# Shaping a minibinder against a VRR-NUC domain-containing protein

A tryptophan on one of the target's strands stood out at this site, sharing the surface with several isoleucines and glycine-containing loops. Our target was a VRR-NUC domain-containing protein, possibly just one domain of it, and our binder was a helical miniprotein of 63 residues.

Target sequence: MTAKNAEGYPDPTAEEAIRHVMRGGKLDYTSFRTYEELQDYTIEHNKGISTREAADKFIREKMPKESYFQKKILDWIKDNAPNAIAWKEAAGPYSRQGILDITCIINGRYYGFEVKRPFIGVLSKIQEQTIKQIRKAGGRAWVVTSEKEVAEILLPELTQK

Starting binder: MTVVEFFEWQARLARESTDPQEIEALAQIQKRFIEGMGHELAPDDARAIRRIIAELDRELRAQ

Computed backbone of the complex, before any changes:
């Protein structure tokens, strides 16, 4: 079994993987399979960063905030899932029971997405409990870092007759 | 779960909660959602959700 990228496809060759790390002149953090690969890339491409510990600090400083990834997801749904509506709950620390970052309604069904930064994002105990409660109630709730994961999750709804 | 079932479930969470901040957050999120996105829902779903919100609002005011 080949490793899969964030989009769920078989991992490309090493040369193709290198091309995928940059999109539009910006580093695509979701193109890496493991945090160690991102750390090693960081060491290779940044003078003065020679250890994984130093790379970790650099990545934590440079990676965009959750709101960047939230916007990418919302934009993707708007552009690619015409039978869906998506709603971002107002920004704030309200990871309360029954509330996730993004509510998506597609084909009359509820999907909840909690968005985290790739690799370094941490799911709180409250967020974990909220996801469990939604799932126990019969809903679909997911932790995602990219629009690629959302695309995979929503694929059955996008192909439903 | 359907979108109506989801809002029914959230209303139950609000009724069962002992945390005033959680109750208010759930109520306000439902109101903001239906105000912002209600026109994009199927009309029967939007009506059902508005009814759920109105009933919860009445019950919370009576407390």
């Amino acid at each position: 079994m080949t490793a899969k990228n964030a989009e769920g496809y078989p991992d490309p060759t090493a040369e193709e993987a290198i091309r995928h790390v940059m999109r539009g002149g910006k580093l695509d953090y979701t193109s890496f399979r493991t945090y160690e690969e991102l750390q090693d890339y960081t060491i290779e491409h940044n003078k003065g960063i020679s250890t994984r510990e130093a790379a970790d600090k650099f990545i934590r400083e440079k990676m965009p905030k959750e709101s960047y990834f939230q916007k990418k997801i919302l934009d993707w749904i708007k552009d690619n899932a015409p039978n869906a509506i998506a709603w971002k709950e107002a920004a704030g620390p309200y990871s309360r029971q029954g509330i996730l970052d993004i509510t998506c309604i597609i084909n009359g069904r509820y999907y909840g997405f909690e968005v985290k930064r790739p690799f370094i994002g941490v799911l709180s105990k409250i967020q974990e409990q909220t996801i469990k409660q939604i799932r126990k109630a019969g809903g679909r709730a997911w932790v995602v870092t990219s629009e690629k994961e959302v695309a995979e999750i929503l694929l059955p709804e996008l192909t439903q007759k | 779960m359907t979108v109506v079932e989801f809002f029914e479930w959230q209303a139950r969470l609000a009724r069962e909660s002992t945390d005033p901040q959680e109750i208010e957050a759930l109520a306000q999120i439902q109101k903001r959602f239906i105000e912002g996105m209600g026109h994009e829902l199927a009309p029967d779903d939007a009506r059902a959700i508005r009814r759920i919100i109105a009933e919860l609002d009445r019950e919370l005011r009576a407390q």

All structures and outcomes here came from a prediction model, so real binding may differ. A script chose the changes, and each mutant was compared with the parent, meaning the best design up to that point.

## Along the first two helices

Let's begin at the end of the binder's helix 2, where E40F replaced a glutamate resting against target I85. Predicted binding was far weaker. The mutant could not be placed reliably on the target, so a neighbouring isoleucine was apparently not enough to make a ring welcome.

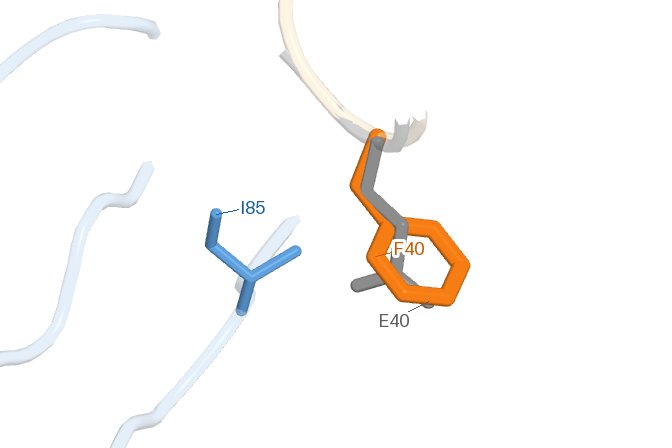
E40F is overlaid on the parent's pose beside target I85, with the old side chain gray, the new one orange and the target blue. Each close-up shows one of several predicted models, with close polar atoms joined by dashes; some don't hold up in repeat predictions, and the text doesn't count them.

The next mutant combined V3I and F6W in helix 1. The valine had touched target I105 and shared a backbone hydrogen bond with G108, while the phenylalanine lay against target Y110. The pair was computed to be highly unfavorable, with no dependable binding arrangement. Both side chains grew, making crowding plausible at either position.

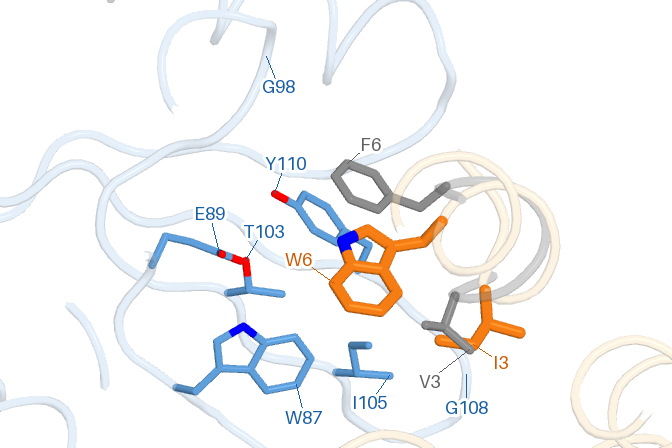
V3I and F6W are shown among target residues including W87, I105, G108 and Y110.

In helix 2, Q21W replaced a glutamine that only grazed target R96. This was predicted to be very harmful, and the binder's placement became uncertain. So faint an original contact did not explain the loss.

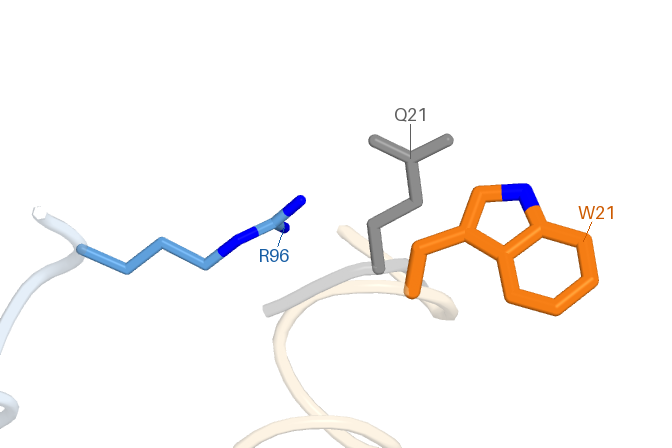
Q21W is overlaid on the parent's pose near target R96.

Further along that helix, L26Q put an amide where leucine had leaned on target I99. Predicted binding weakened sharply. No convincing complex emerged, perhaps because a polar group made a poor partner for the isoleucine's hydrocarbon surface.

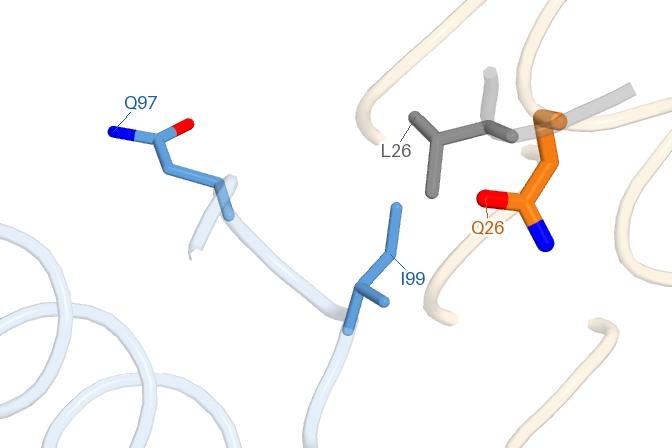
L26Q appears in the parent's pose with target Q97 and I99.

What about two tyrosines? V3Y changed the valine beside target I105 and G108, and I29Y changed a helix 2 isoleucine touching target E89 and I99. Together they were computed to be strongly unfavorable, leaving the interface undefined. Extra bulk or a buried hydroxyl could have been responsible, at either site.

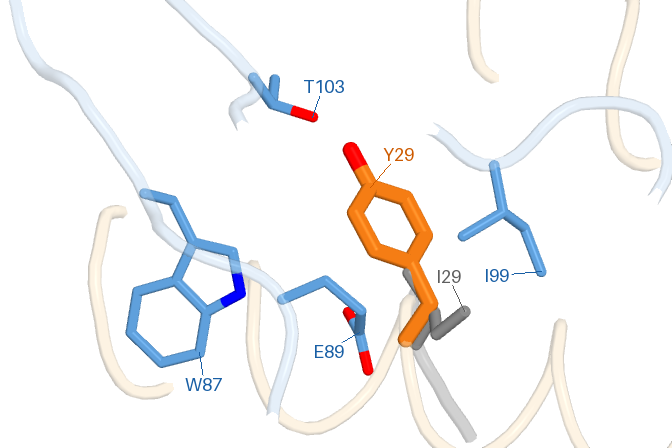
I29Y is set in the parent's pose beside target W87, E89, I99 and T103.

## Around the target's tryptophan

A25I and F33W came together in helix 2, where the alanine had brushed target R96 and the phenylalanine had lain against target W87. Predicted binding was much weaker, and the model found no trustworthy fit. The larger ring may have crowded W87, though I can't separate that from the added isoleucine.

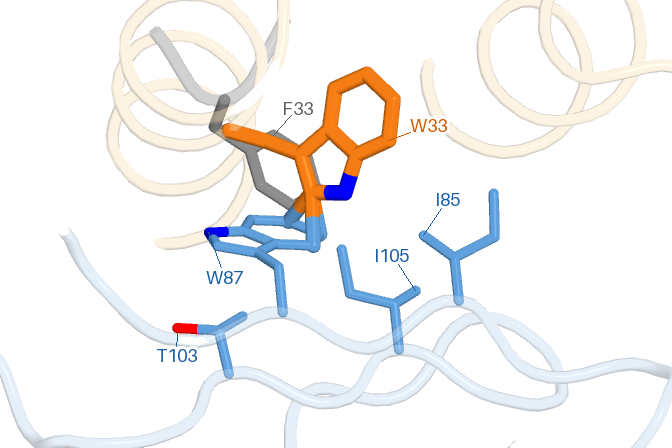
F33W is shown with target I85, W87, T103 and I105.

Another helix 2 pair, Q21E and M37A, altered the glutamine near target R96 and a methionine covering target I85 and W87. The combination was predicted to do considerable harm, with no settled placement. Alanine probably left hydrophobic surface uncovered, although this mutant alone could not exclude the new charge as the cause.

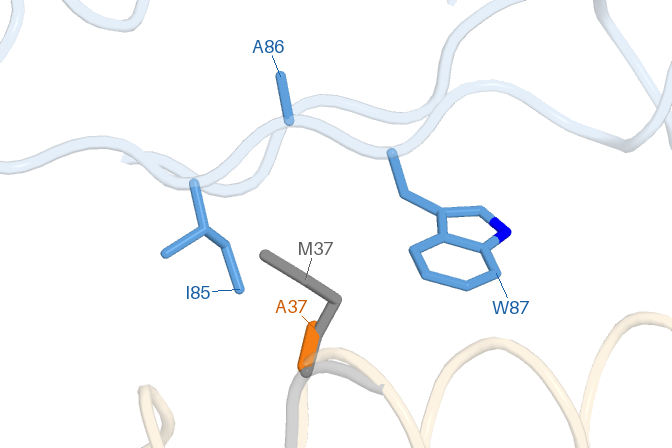
M37A is overlaid on the parent's pose by target I85, A86 and W87.

## The N-terminus and the end of helix 2

M1K and L41M changed two binder loop residues. The methionine had nestled against target A137, G138 and G139, its backbone hydrogen-bonded to those of Y110 and G138; the leucine had touched target I85. The computed effect was very unfavorable, and no clear interface remained. A charge may have suited the methionine's niche poorly, or the leucine's branched shape may have mattered.

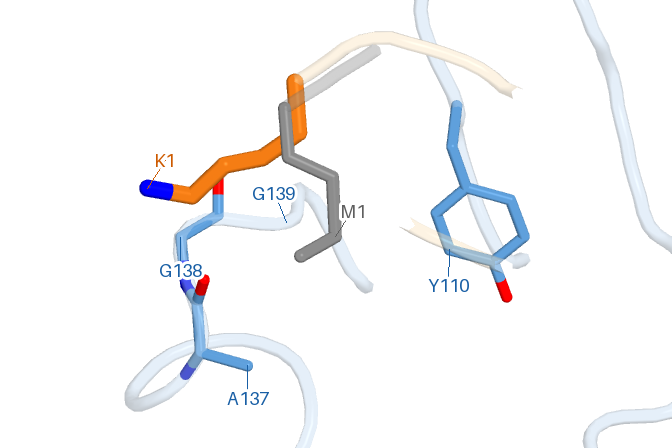
M1K appears in the parent's pose with target Y110, A137, G138 and G139.

With the starting design still the parent, E40R reversed the charge of the glutamate beside target I85. Predicted binding became far stronger, and this mutant became the parent. The arginine kept the I85 contact and hydrogen-bonded to the backbone of target P82 and A84. Binder F6 also gained contact with target I134, and binder A25 settled against target R96. Why arginine, when phenylalanine had fared so badly? Most likely its long side chain could donate hydrogen bonds to backbone carbonyls, which neither phenylalanine nor a charged glutamate can do.

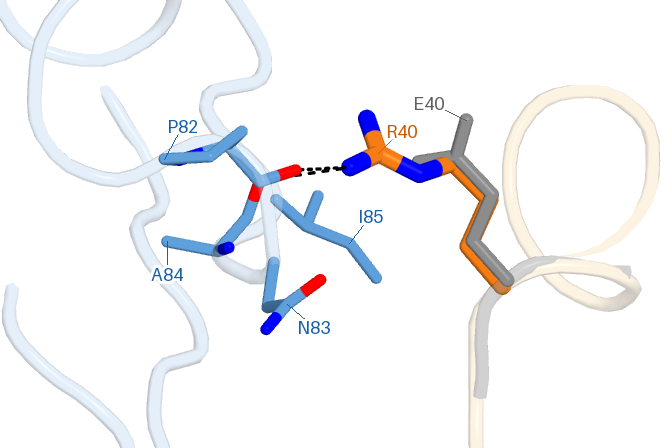
E40R is shown beside target P82, N83, A84 and I85.

## The aromatic face of helix 1

On the R40 parent, F6W alone enlarged the ring lying against target Y110 and I134. It was predicted to be severely harmful, and the complex could no longer be modelled with confidence. I would infer a space that fitted phenylalanine but not the larger indole.

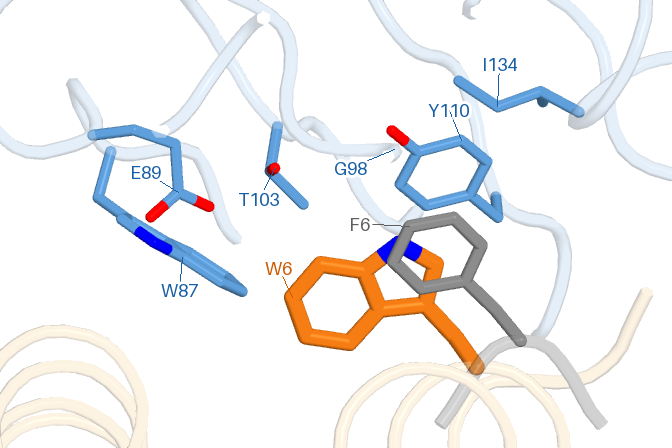
F6W is drawn among target residues including W87, Y110 and I134.

One turn along, W9F changed a tryptophan touching target G98, Q133, I134 and A137. It came with I53V in helix 3, which had no consistent target contact. The pair was computed to be favorable, and both changes were carried forward. Binder F9 gave up G98 but kept the contacts on the target's helix, while V53 stayed out of the interface. The smaller ring may have fitted more comfortably, but an effect of V53 within the binder was also possible.

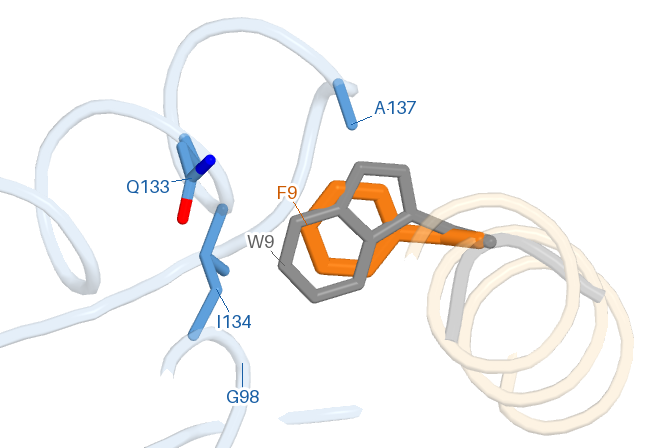
W9F is shown with target G98, Q133, I134 and A137.

## Against the target's loops

L26Y put an aromatic side chain in place of the leucine on target I99. Predicted binding was weaker, so leucine stayed. The tyrosine still touched I99, and binder Q21 even gained a hydrogen bond to target Y94, so the contacts did not explain the decline. Taken with L26Q, it suggested a preference for a moderately sized, nonpolar side chain.

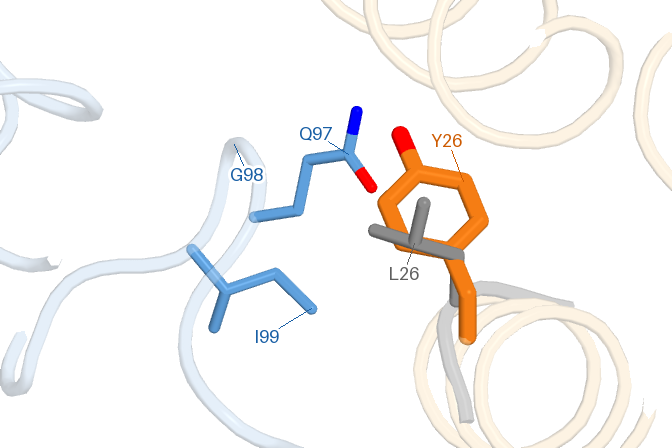
L26Y appears beside target Q97, G98 and I99.

Back at the N-terminus, M1D replaced the methionine that lay along target A137, G138 and G139 and made backbone bonds to Y110 and G138. The prediction was strongly unfavorable, with no reliable docked arrangement. A short, charged aspartate presumably could not reproduce the methionine's packing.

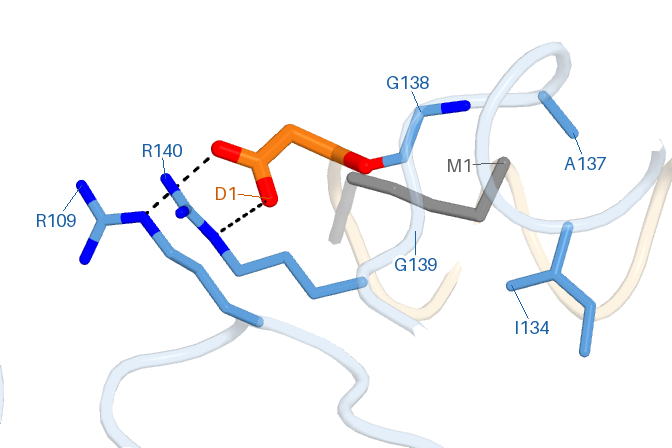
M1D is shown among target residues including R109, A137, G138 and G139.

Q21E was then made alone, at a glutamine that now just skimmed target Y94. It was predicted to be harmless, with no real benefit, and was not kept. The glutamate made no lasting target contact, as you might expect at the rim. That pointed toward M37A as the trouble in the earlier pair, although the parent had since changed.

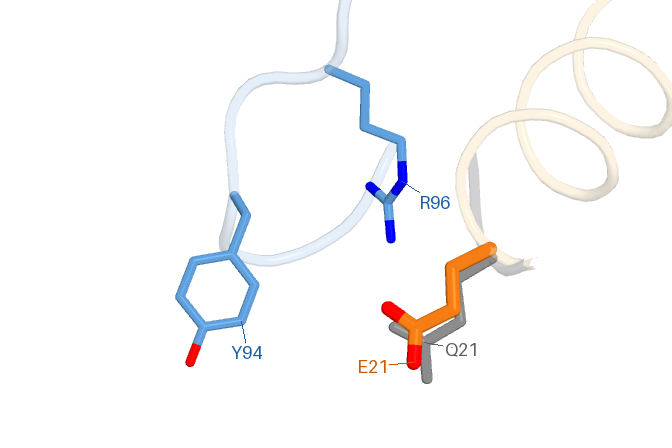
Q21E is drawn near target Y94 and R96.

In helix 1, L13N replaced a leucine in light contact with target Q97, G98 and Q133. Predicted binding fell steeply, and the binder had no well-defined position. Those slight contacts hardly accounted for it; asparagine, polar and poorly suited to helices, may have disturbed the binder's own fold.

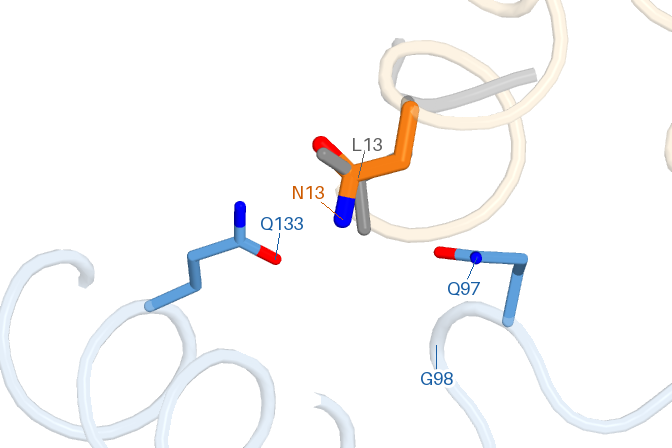
L13N appears with target Q97, G98 and Q133.

## Across the target's strands

I29F introduced a ring in helix 2, where the parent's isoleucine touched target I99. This was predicted to be helpful, and the mutant became the parent. The phenylalanine kept I99 and reached target W87, E89 and T103. Binder L26 gained contact with target G98, and binder R32 formed a salt bridge with target E89, while binder V3 lost its packing against target G108 but kept their backbone bond. The ring probably filled space that isoleucine had left open. The earlier tyrosine here carried an extra hydroxyl and came with V3Y on a different parent, so it was no clean comparison.

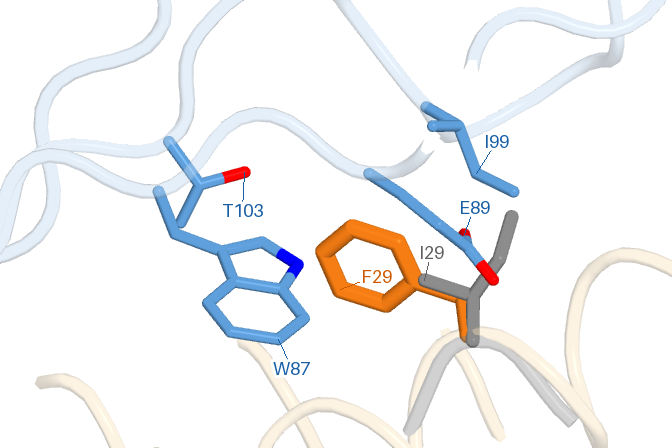
I29F is shown with target W87, E89, I99 and T103.

M1L and F6D changed the methionine along target A137, G138 and G139 and the ring against target Y110 and I134. Predicted binding was far weaker, with no credible complex, and neither change was kept. Putting a carboxylate against hydrophobic residues seemed the likelier cause, but M1L was never tested alone.

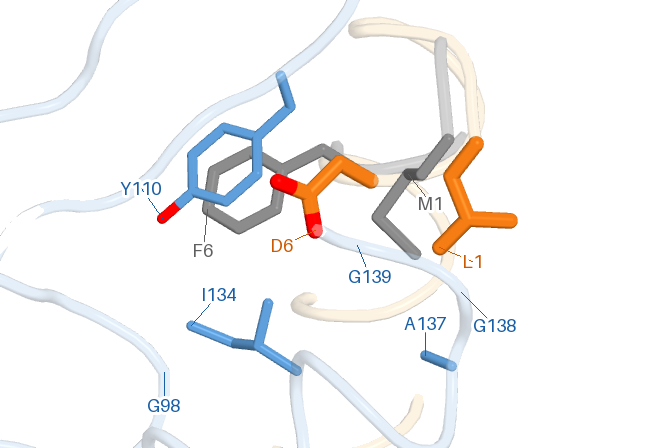
M1L and F6D are overlaid on the parent's pose near target Y110, I134, A137 and G138.

## The whole interface

The best design overall was the I29F mutant, which also carried E40R, W9F and I53V. Its predicted binding was far stronger than that of the starting design, and its interface was modelled with confidence.

Final binder: MTVVEFFEFQARLARESTDPQEIEALAQFQKRFIEGMGHRLAPDDARAIRRIVAELDRELRAQ

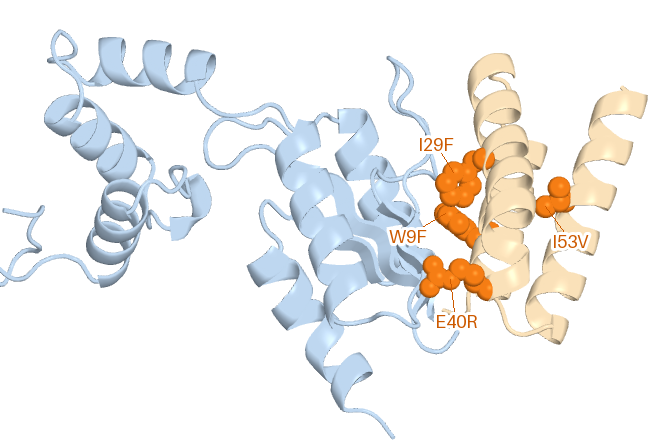
The final complex shows the target in pale blue and the binder in pale orange, with orange spheres marking side chains that differ from the start.

So what did this target want? The predictions favored a hydrophobic face on binder helix 2, with L26, F29, F33 and M37 covering target I99, W87 and I85. Polar contacts completed that face: binder R40 reached the target backbone at P82 and A84, and binder R32 paired with target E89.

On helix 1, they favored phenylalanine at position 6 against target Y110 and I134, and at position 9 against the target's helix, though the latter was only tested alongside I53V. They also favored keeping binder L13, and M1, which together with V3 made backbone bonds to the target.

The predictions argued against tryptophan at binder positions 6 and 21, phenylalanine at 40, aspartate at 1, asparagine at 13, and glutamine or tyrosine at 26. What they rewarded was nonpolar side chains sized to their spaces, with a long hydrogen-bond donor where the target's backbone lay within reach.